# Molecular recognition of IacB by an antibody Fv

The target was the IacB protein, or possibly one domain of it. Its site combined helices and loops, with hydrophobic patches lying among charged side chains.

Target sequence: MHRVLFCIGINQNFMNATAEEGKQVWQAFSQMMQGIDELPGVTILGIMDDDRIMVGPSATAPWTAYIMADVPDYEAVVTACNFFRTIPVGDGTYKLWKYARVEARIGRELVVPE

Starting Fv: VH: EVQLVESGGGLVQPGGSLRLSCAASGYTFRLEELNWVRQAPGKGLEWVGWINAILKIKTYAADFKRRFTFSLDTSKSTAYLQMNSLRAEDTAVYYCAKETLSVDVSHQYIDVWGQGTLVTVSS VL: DIQLTQSPSSLSASVGDRVTITCSASQDIDGYLNWYQQKPGKAPKVLIYFASSLQSGVPSRFSGSGSGTDFTLTISSLQPEDFATYYCQQDFFAEETFGQGTKVEIK

Co-folded model of the target and the binder:
């Protein structure tokens, strides 16, 4: 069992999307989330959109959304990331990967010593 | 090792129907997605479509959307291609084919193919 | 509707020749292009994925290049086992497509 952080970054194709195209991208994102949740042995622990405000001196990486999950093996992580490459958007001309990138941080629960 | 075996091909008259099966064996991970590809005699490869049972998505090439239907029974590791309203131009060897799974997410291509099953549509 | 056009459709070559096959996409597919080899009576076998990455076990005489719309497969020194039909394939769009194929024959 691995603790995984899926880091998701939207790109200029999403930023330039029309309102209708943006709605279609969100429908594809919802399918991706459902796909991850339905993977055997996967437990989603939390999801985050960083759209409020940044506090601190650092420039962020290109990421804007995050999914933390417990995942049973590396194959499940690969499968989840490949949903971005396979899920069609709207009429099926494009895939989710056109609008967003995903990267997975694969690790374990952080244990803080007392 | 993973193997795919197609079955159900044969001779059928124009306007007829045929159901192809694709059985996976030796697979230690469950069959979650599958491609169908066909090749007419002496011709090139033609992607027919793809099904993913986890995402509940079926994508068909435009020429097949109205006549062909995919299904996948993950409990039996078997996929099905239902072909209706068959025409002479549907005569081809039909392959089922599976993409590789890898920790390298860019490492995605079709790497497991069945031997194919011949469908002949003729009077 | 995405089309992949291979050139040439066929060629004759001798053992040791350098062979170049092109694949042109009707729309930008980034680098999401694979190359397959198929021999008569056999299923296809991948050679190159993601435009330029060589599959494990494929001889180094095979190479791929390109991005966007124009892609090239090169065989630096043709061997007897390389006489086959070669296909490009894109999976950038939800509807995947193959090129029409390039048949490489003995001269």
């Amino acid at each position: 069992m691995h603790r995984v952080l899926f880091c998701i970054g939207i790109n200029q194709n999403f930023m330039n999307a029309t309102a209708e195209e943006g709605k279609q991208v969100w429908q594809a994102f919802s399918q991706m989330m459902q796909g991850i949740d339905e993977l055997p042995g996967v437990t989603i622990l939390g999801i985050m959109d960083d759209d409020r405000i940044m506090v601190g001196p650092s420039a962020t990486a290109p990421w804007t959304a995050y999914i933390m999950a417990d995942v049973p093996d590396y194959e499940a992580v690969v499968t989840a990331c490949n949903f971005f490459r396979t899920i069609p958007v709207g009429d099926g001309t494009y895939k989710l990967w056109k609008y967003a990138r995903v990267e997975a941080r694969i690790g374990r629960e952080l244990v803080v010593p007392e | 090792e993973v193997q795919l075996v197609e079955s159900g091909g044969g001779l059928v008259q124009p306007g007829g129907s045929l159901r192809l099966s694709c059985a996976a064996s030796g697979y230690t991970f469950r069959l979650e997605e599958l491609n169908w590809v066909r090749q007419a005699p002496g011709k090139g490869l033609e992607w027919v479509g793809w099904i993913n049972a986890i995402l509940k998505i079926k994508t068909y090439a435009a020429d097949f959307k109205r006549r062909f239907t995919f299904s996948l029974d993950t409990s039996k590791s078997t996929a099905y291609l239902q072909m209706n309203s068959l025409r002479a131009e549907d005569t081809a060897v039909y392959y089922c084919a599976k993409e590789t799974l890898s920790v390298d997410v860019s490492h995605q291509y079709i790497d497991v193919w069945g031997q194919g099953t011949l469908v002949t549509v003729s009077s | 509707d995405i089309q992949l056009t291979q050139s040439p459709s066929s060629l004759s070559a001798s053992v040791g020749d350098r062979v170049t096959i092109t694949c042109s996409a009707s729309q930008d597919i980034d680098g999401y292009l694979n190359w397959y080899q198929q021999k008569p009576g056999k299923a296809p076998k991948v050679l190159i994925y993601f435009a330029s990455s060589l599959q494990s076990g494929v001889p180094s005489r095979f190479s791929g290049s390109g991005s966007g719309t124009d892609f090239t497969l090169t065989i630096s020194s043709l061997q007897p086992e390389d006489f086959a039909t070669y296909y490009c394939q894109q999976d950038f769009f939800a509807e995947e497509t193959f090129g029409q194929g390039t048949k490489v024959e003995i001269k």

All structures and binding outcomes here were computer predictions, not measurements. Numbering runs sequentially along each chain; antibody residues are marked VH or VL, and unmarked residues are the target's.

In the starting design, the first lead, CDR-H2 lay over Phe83 and Ile87, CDR-H3 met the helix carrying Arg85, and CDR-L3 followed the loop from Gly92 to Lys95.

## The Arg85 helix and its flanking loops

The first candidate, VH valine 105 to isoleucine with VL phenylalanine 93 to leucine, was predicted to be binding-neutral. The larger CDR-H3 residue reached beyond Cys81 to Asn82 and Trp97, while the leucine preserved the packing on Thr93 and Tyr94. VL Tyr32 lost its hydrogen bond to Trp97, perhaps offsetting the added contact.

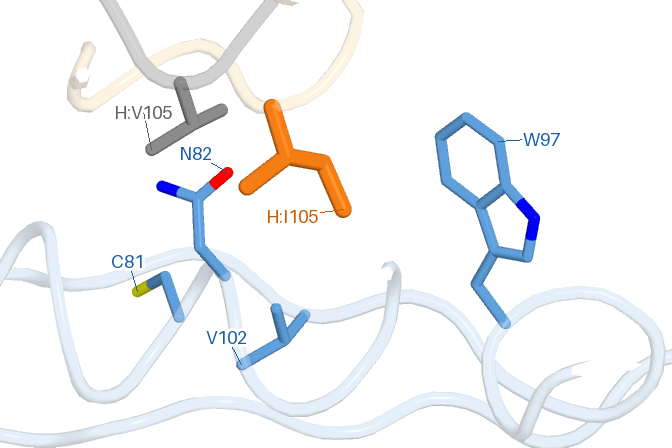
VH valine 105 to isoleucine near Cys81, Asn82 and Trp97, with the old side chain gray, the new orange and target residues blue. Here and below, any dashes link polar atoms that lie close in one sampled model; the discussion ignores those that don't recur across predictions.

Following VH lysine 56 to asparagine and VH valine 105 to serine, the Fv was expected to bind less tightly. The lysine had formed a salt bridge with Glu38, and the valine had covered Cys81, roles poorly suited to small, neutral polar residues. No reliable binding arrangement emerged, so the new contacts were unknown.

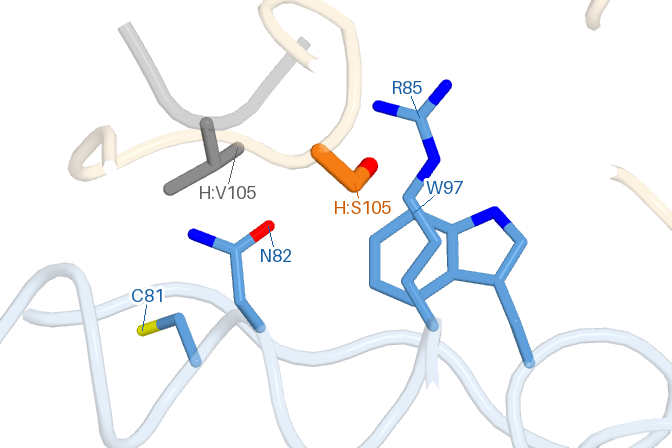
VH valine 105 to serine, laid onto the earlier pose, near Cys81, Asn82 and Arg85.

The next candidate combined VH leucine 55 to proline, VH isoleucine 57 to asparagine, VL aspartate 91 to lysine and VL alanine 94 to asparagine; modelled engagement fell. Its placement was also uncertain. The original residues had packed against Phe83, Ile87, Pro88 and Gly92 and paired with Arg85, so lost hydrophobic cover and charge repulsion were both plausible causes.

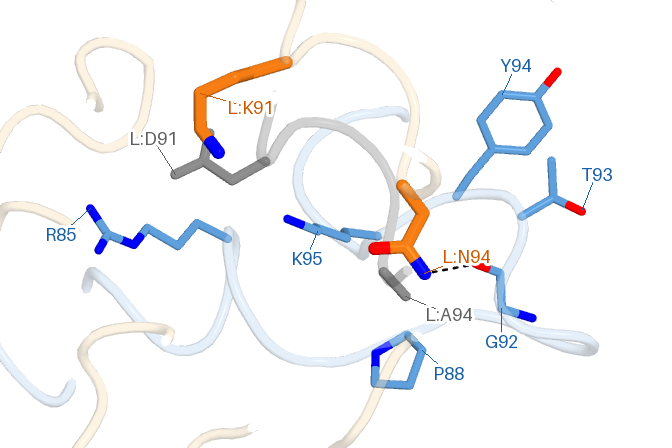
VL alanine 94 to asparagine and VL aspartate 91 to lysine, near Arg85, Gly92 and Lys95.

With VH phenylalanine 29 to isoleucine and VL aspartate 91 to glutamate, computed binding was on par with the current lead. The CDR-H1 phenylalanine had only grazed Glu75, but the aspartate had bonded to Arg85 and Lys95. Neither replacement held a stable contact, which left the tolerance unexplained.

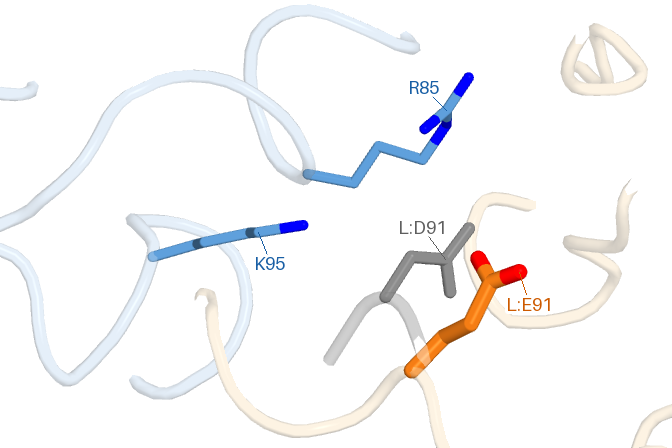
VL aspartate 91 to glutamate beside Arg85 and Lys95.

Against the current lead, VH serine 102 to alanine with VL tyrosine 32 to valine ranked about equally for predicted binding. The CDR-L1 valine still touched Trp97 but gave up the tyrosine's hydrogen bond and its packing on Arg85. Compensation may have come from the alanine's new backbone hydrogen bond to Asn82 and a salt bridge from VL Asp91 to Lys95. The starting design remained the lead.

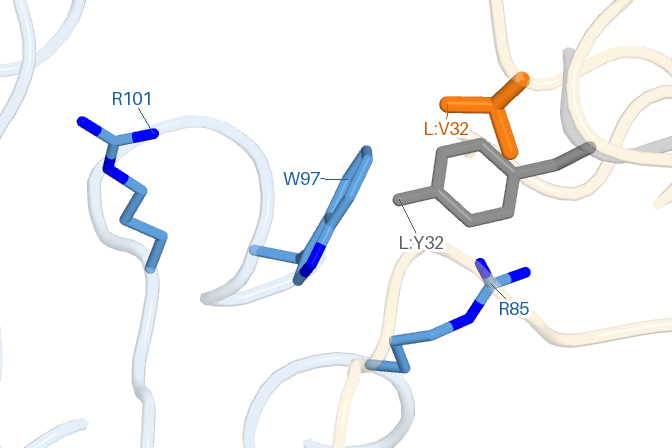
VL tyrosine 32 to valine beside Arg85 and Trp97.

## The helical face under CDR-H2 and CDR-H3

VH leucine 55 to isoleucine with VH serine 106 to phenylalanine was a predicted gain and became the current lead. The isoleucine kept Phe83 and traded Ile87 for Thr86. Where the serine had made a backbone hydrogen bond to Arg85, the phenylalanine packed against Arg101, whose flat guanidinium group can suit an aromatic partner. VH Glu33 and VH Glu99 also gained salt bridges to Arg85, so no single cause stood out.

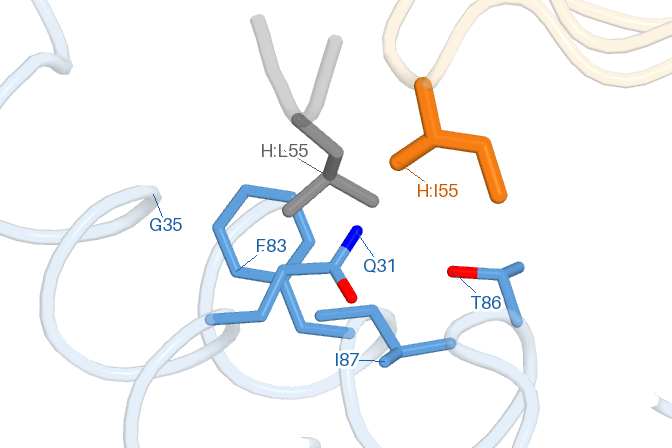
VH leucine 55 to isoleucine near Phe83, Thr86 and Ile87.

After VH isoleucine 54 to histidine, VH leucine 101 to phenylalanine, VH valine 103 to proline and VH glutamine 108 to asparagine, the Fv was expected to bind more tightly. The pose shifted, sacrificing both recent salt bridges. The histidine retained Phe83 and hydrogen-bonded to the Gly35 backbone, which an isoleucine side chain cannot do. The phenylalanine spread across Val78, Cys81, Asn82 and Arg85, where leucine had made little contact. The proline kept Val78, and the asparagine exchanged packing on Arg85 for a hydrogen bond to Asn82. All four swaps were carried forward.

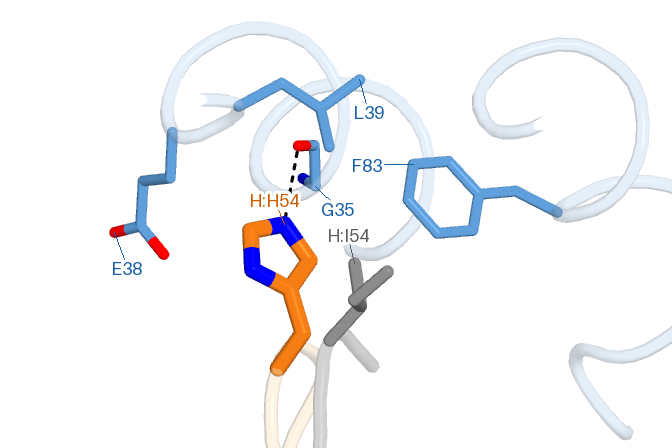
VH isoleucine 54 to histidine near Gly35, Glu38 and Phe83, with the old binder laid onto the new pose.

## The rim and the basic patch

Under VH leucine 31 to tyrosine and VL phenylalanine 92 to glutamate, modelled engagement improved, and both swaps were kept. The tyrosine reached Leu39 and Thr79 from a CDR-H1 position that had lacked stable contact. The glutamate replaced packing on Trp97 and Lys98 with a salt bridge to Arg85, a sensible match for this positively charged patch.

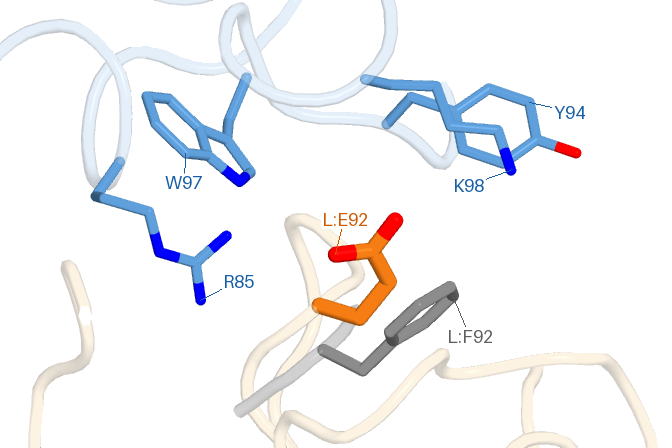
VL phenylalanine 92 to glutamate among Arg85, Trp97 and Lys98.

For VH isoleucine 55 to leucine with VL glutamate 95 to alanine, computed binding was stronger, making this the current lead. The restored leucine added Thr86 to Phe83 and Ile87, and the alanine brushed Gly92 where the glutamate had no steady partner. Salt bridges formed from VH Lys56 to Glu38 and VL Asp91 to Lys95. Since each direction at VH 55 had accompanied a gain, the partner swaps may have mattered more.

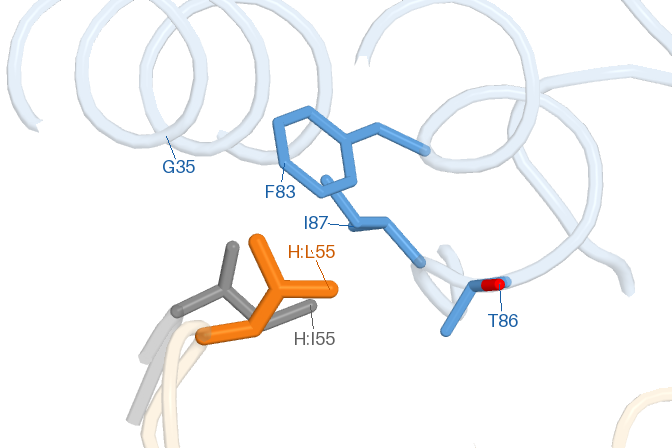
VH isoleucine 55 to leucine near Phe83, Thr86 and Ile87.

VH asparagine 108 to glycine with VL glutamate 92 to tryptophan ranked below the current lead for predicted binding. Glycine forfeited the hydrogen bond to Asn82. Tryptophan packed on Trp97 and Lys98 but removed the salt bridges the glutamate now made to Arg85 and Lys98. Renewed pairing of VH Glu33 and VH Glu99 with Arg85 apparently did not compensate.

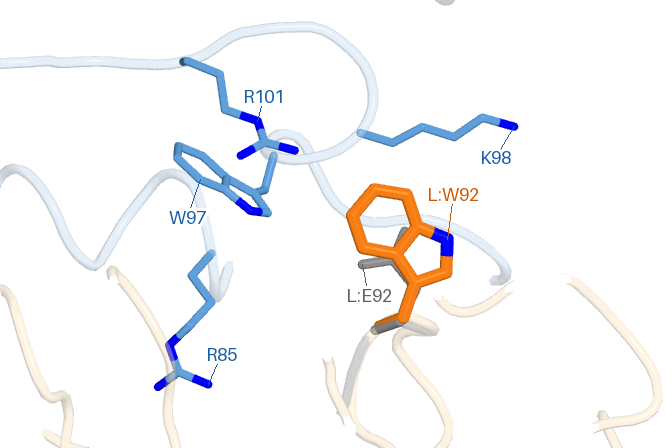
VL glutamate 92 to tryptophan among Arg85, Trp97 and Lys98.

## The surface from Val78 to Trp97

Together, VH lysine 56 to glutamate, VH isoleucine 57 to methionine, VH phenylalanine 101 to serine and VH phenylalanine 106 to tyrosine were a large predicted loss. Charge reversal ended the pairing with Glu38, methionine lost Pro88, and serine retained only Asn82. The tyrosine kept much of the old ring's packing but lost Val102 and the backbone bond to Arg85. The damage could not be assigned to one swap.

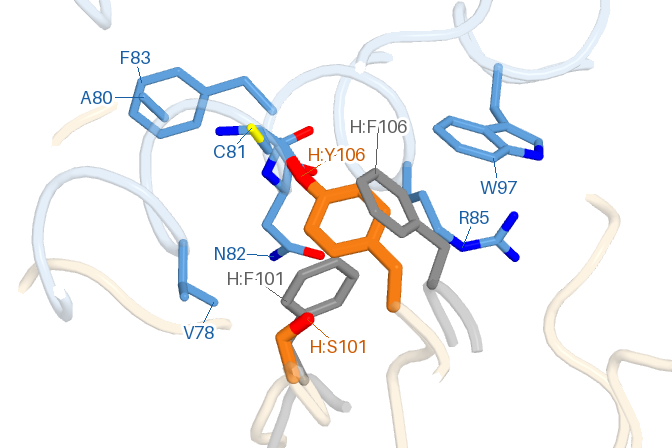
VH phenylalanine 106 to tyrosine and VH phenylalanine 101 to serine, near Val78, Asn82, Arg85 and Trp97.

Following VH phenylalanine 101 to leucine and VL phenylalanine 93 to isoleucine, weaker binding was expected. The isoleucine preserved contact with Thr93 and Tyr94, whereas the leucine lost Arg85 and nearby VH Pro103 slipped off Val78. This suggested that the broad ring at VH 101 helped seat CDR-H3.

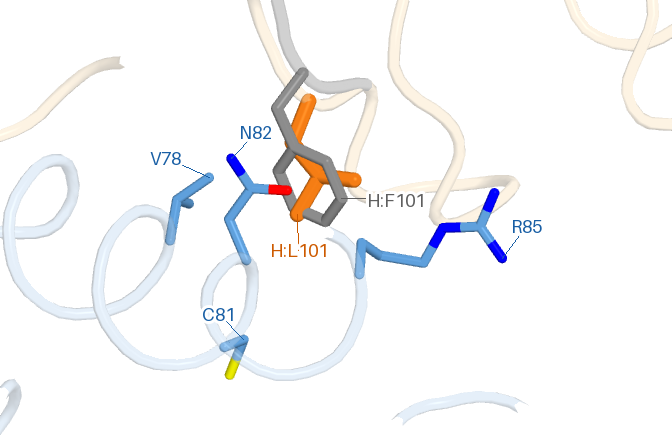
VH phenylalanine 101 to leucine along Val78, Asn82 and Arg85.

With VH tyrosine 31 to aspartate and VH phenylalanine 106 to leucine, modelled engagement was reduced. Aspartate abandoned Leu39, Pro40 and Thr79. Leucine held the backbone bond to Arg85 but packed only on Trp97, where the ring had also covered Cys81, Arg85 and Val102. The Glu38 salt bridge disappeared too, though lost aromatic surface offered a likely explanation.

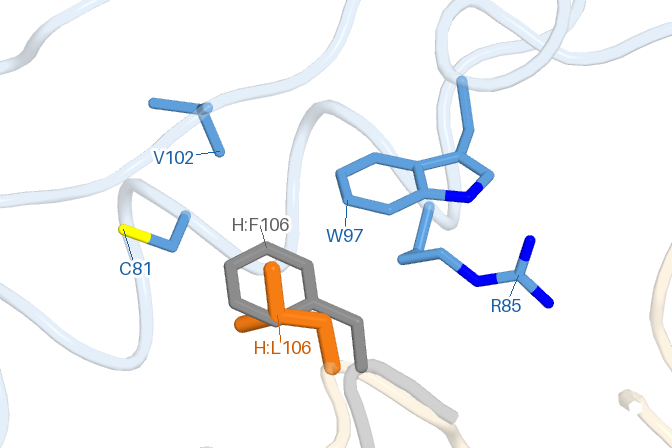
VH phenylalanine 106 to leucine near Cys81, Arg85, Trp97 and Val102.

For VH tyrosine 31 to phenylalanine with VL phenylalanine 93 to glycine, computed binding was comparable to the current lead. The new ring kept the tyrosine's contacts, implying that the hydroxyl was dispensable. Glycine surrendered the packing on Thr93 and Tyr94, although VL Gln27 gained a hydrogen bond to Tyr94. The lead was unchanged.

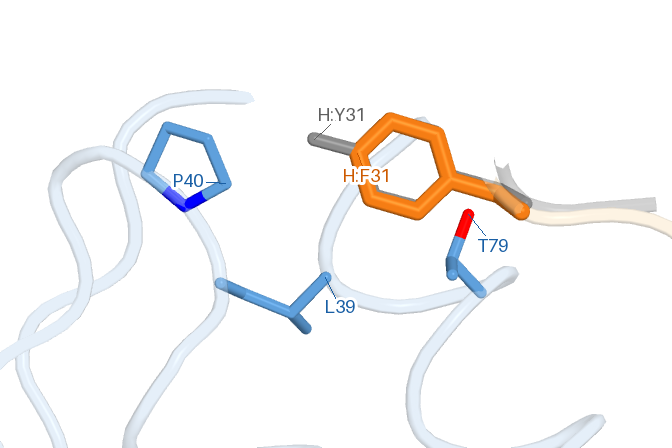
VH tyrosine 31 to phenylalanine against Leu39, Pro40 and Thr79.

## The surroundings of Arg85 and Lys95

VH histidine 107 to alanine with VL glutamate 96 to tyrosine ranked higher for predicted binding and became the current lead. The histidine had only skirted Arg85, and the alanine made no lasting contact; the tyrosine lightly touched Lys95, which the glutamate had not. The benefit may have been indirect, since VH Asn108 gained a hydrogen bond to Arg85, although other contacts with that arginine were lost.

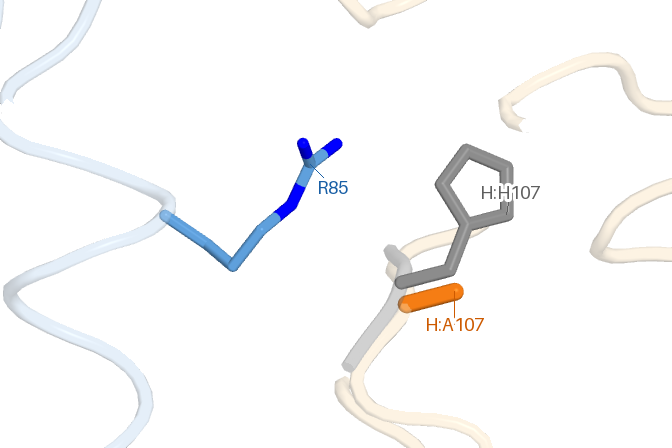
VH histidine 107 to alanine beside Arg85.

The combination of VH tyrosine 31 to phenylalanine, VH asparagine 52 to aspartate, VH phenylalanine 101 to tyrosine and VL tyrosine 96 to histidine was a large predicted loss. All four positions kept their contacts, which therefore explained little. Elsewhere, VH His54 lost its packing on Gly35, and VH Phe106 its packing on Cys81 and Arg85. The VH 31 swap, tolerated earlier, seemed the least likely cause.

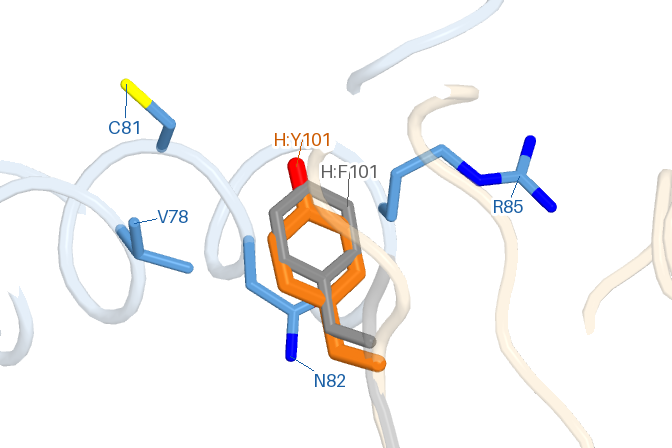
VH phenylalanine 101 to tyrosine along Val78, Cys81 and Asn82.

After VH alanine 107 to leucine and VL glutamate 92 to aspartate, the Fv was expected to bind less tightly. The shorter acid reached Lys98 but no longer Arg85, which also lost its bonds to VL Asp91 and VH Asn108. The leucine, only brushing Arg85, may have disturbed that network.

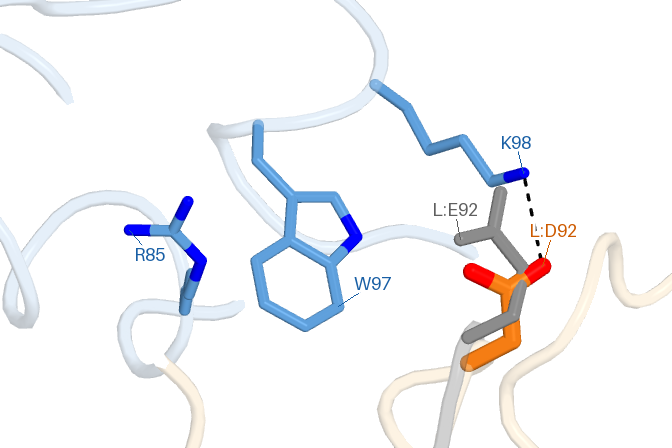
VL glutamate 92 to aspartate near Arg85 and Lys98.

## The interface as a whole

The best design was the candidate that introduced VH Ala107 and VL Tyr96. It also carried VH Tyr31, His54, Phe101, Pro103, Phe106 and Asn108, and VL Glu92 and Ala95. Its predicted binding far exceeded that of the start, with a confidently modelled interface.

Final Fv: VH: EVQLVESGGGLVQPGGSLRLSCAASGYTFRYEELNWVRQAPGKGLEWVGWINAHLKIKTYAADFKRRFTFSLDTSKSTAYLQMNSLRAEDTAVYYCAKETFSPDVFANYIDVWGQGTLVTVSS VL: DIQLTQSPSSLSASVGDRVTITCSASQDIDGYLNWYQQKPGKAPKVLIYFASSLQSGVPSRFSGSGSGTDFTLTISSLQPEDFATYYCQQDEFAAYTFGQGTKVEIK

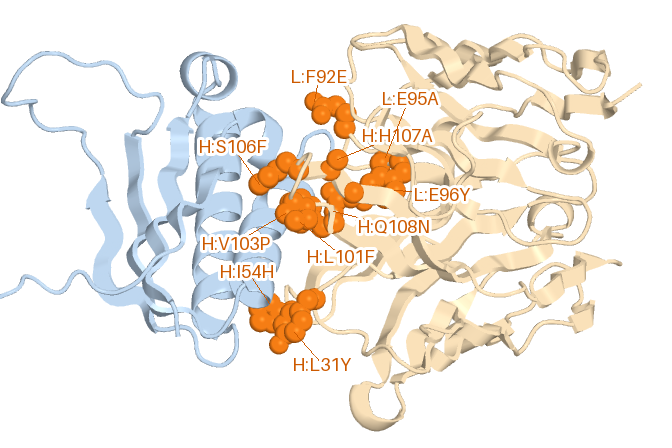
The final complex, with the target pale blue, the binder pale orange and side chains differing from the start as orange spheres.

The predictions favored a polar network around Arg85: glutamate at VL 92, long enough to pair with both Arg85 and Lys98, supported by VL Asp91 and VH Asn108, with a small residue at VH 107. Around it they favored phenylalanine at VH 101 over Val78 and at VH 106 against Cys81 and Trp97, plus an aromatic ring at VH 31 on Leu39 and Thr79. In CDR-H2 they favored histidine at VH 54 for the Gly35 backbone, aliphatic residues at VH 55 and 57 over Phe83, Ile87 and Pro88, and lysine at VH 56 opposite Glu38. VL 93 appeared more permissive.

Although swaps were always assessed in groups, the predictions argued against shrinking or hydroxylating the two CDR-H3 rings, removing the positive charge at VH 56, and shortening or neutralizing the acid at VL 92.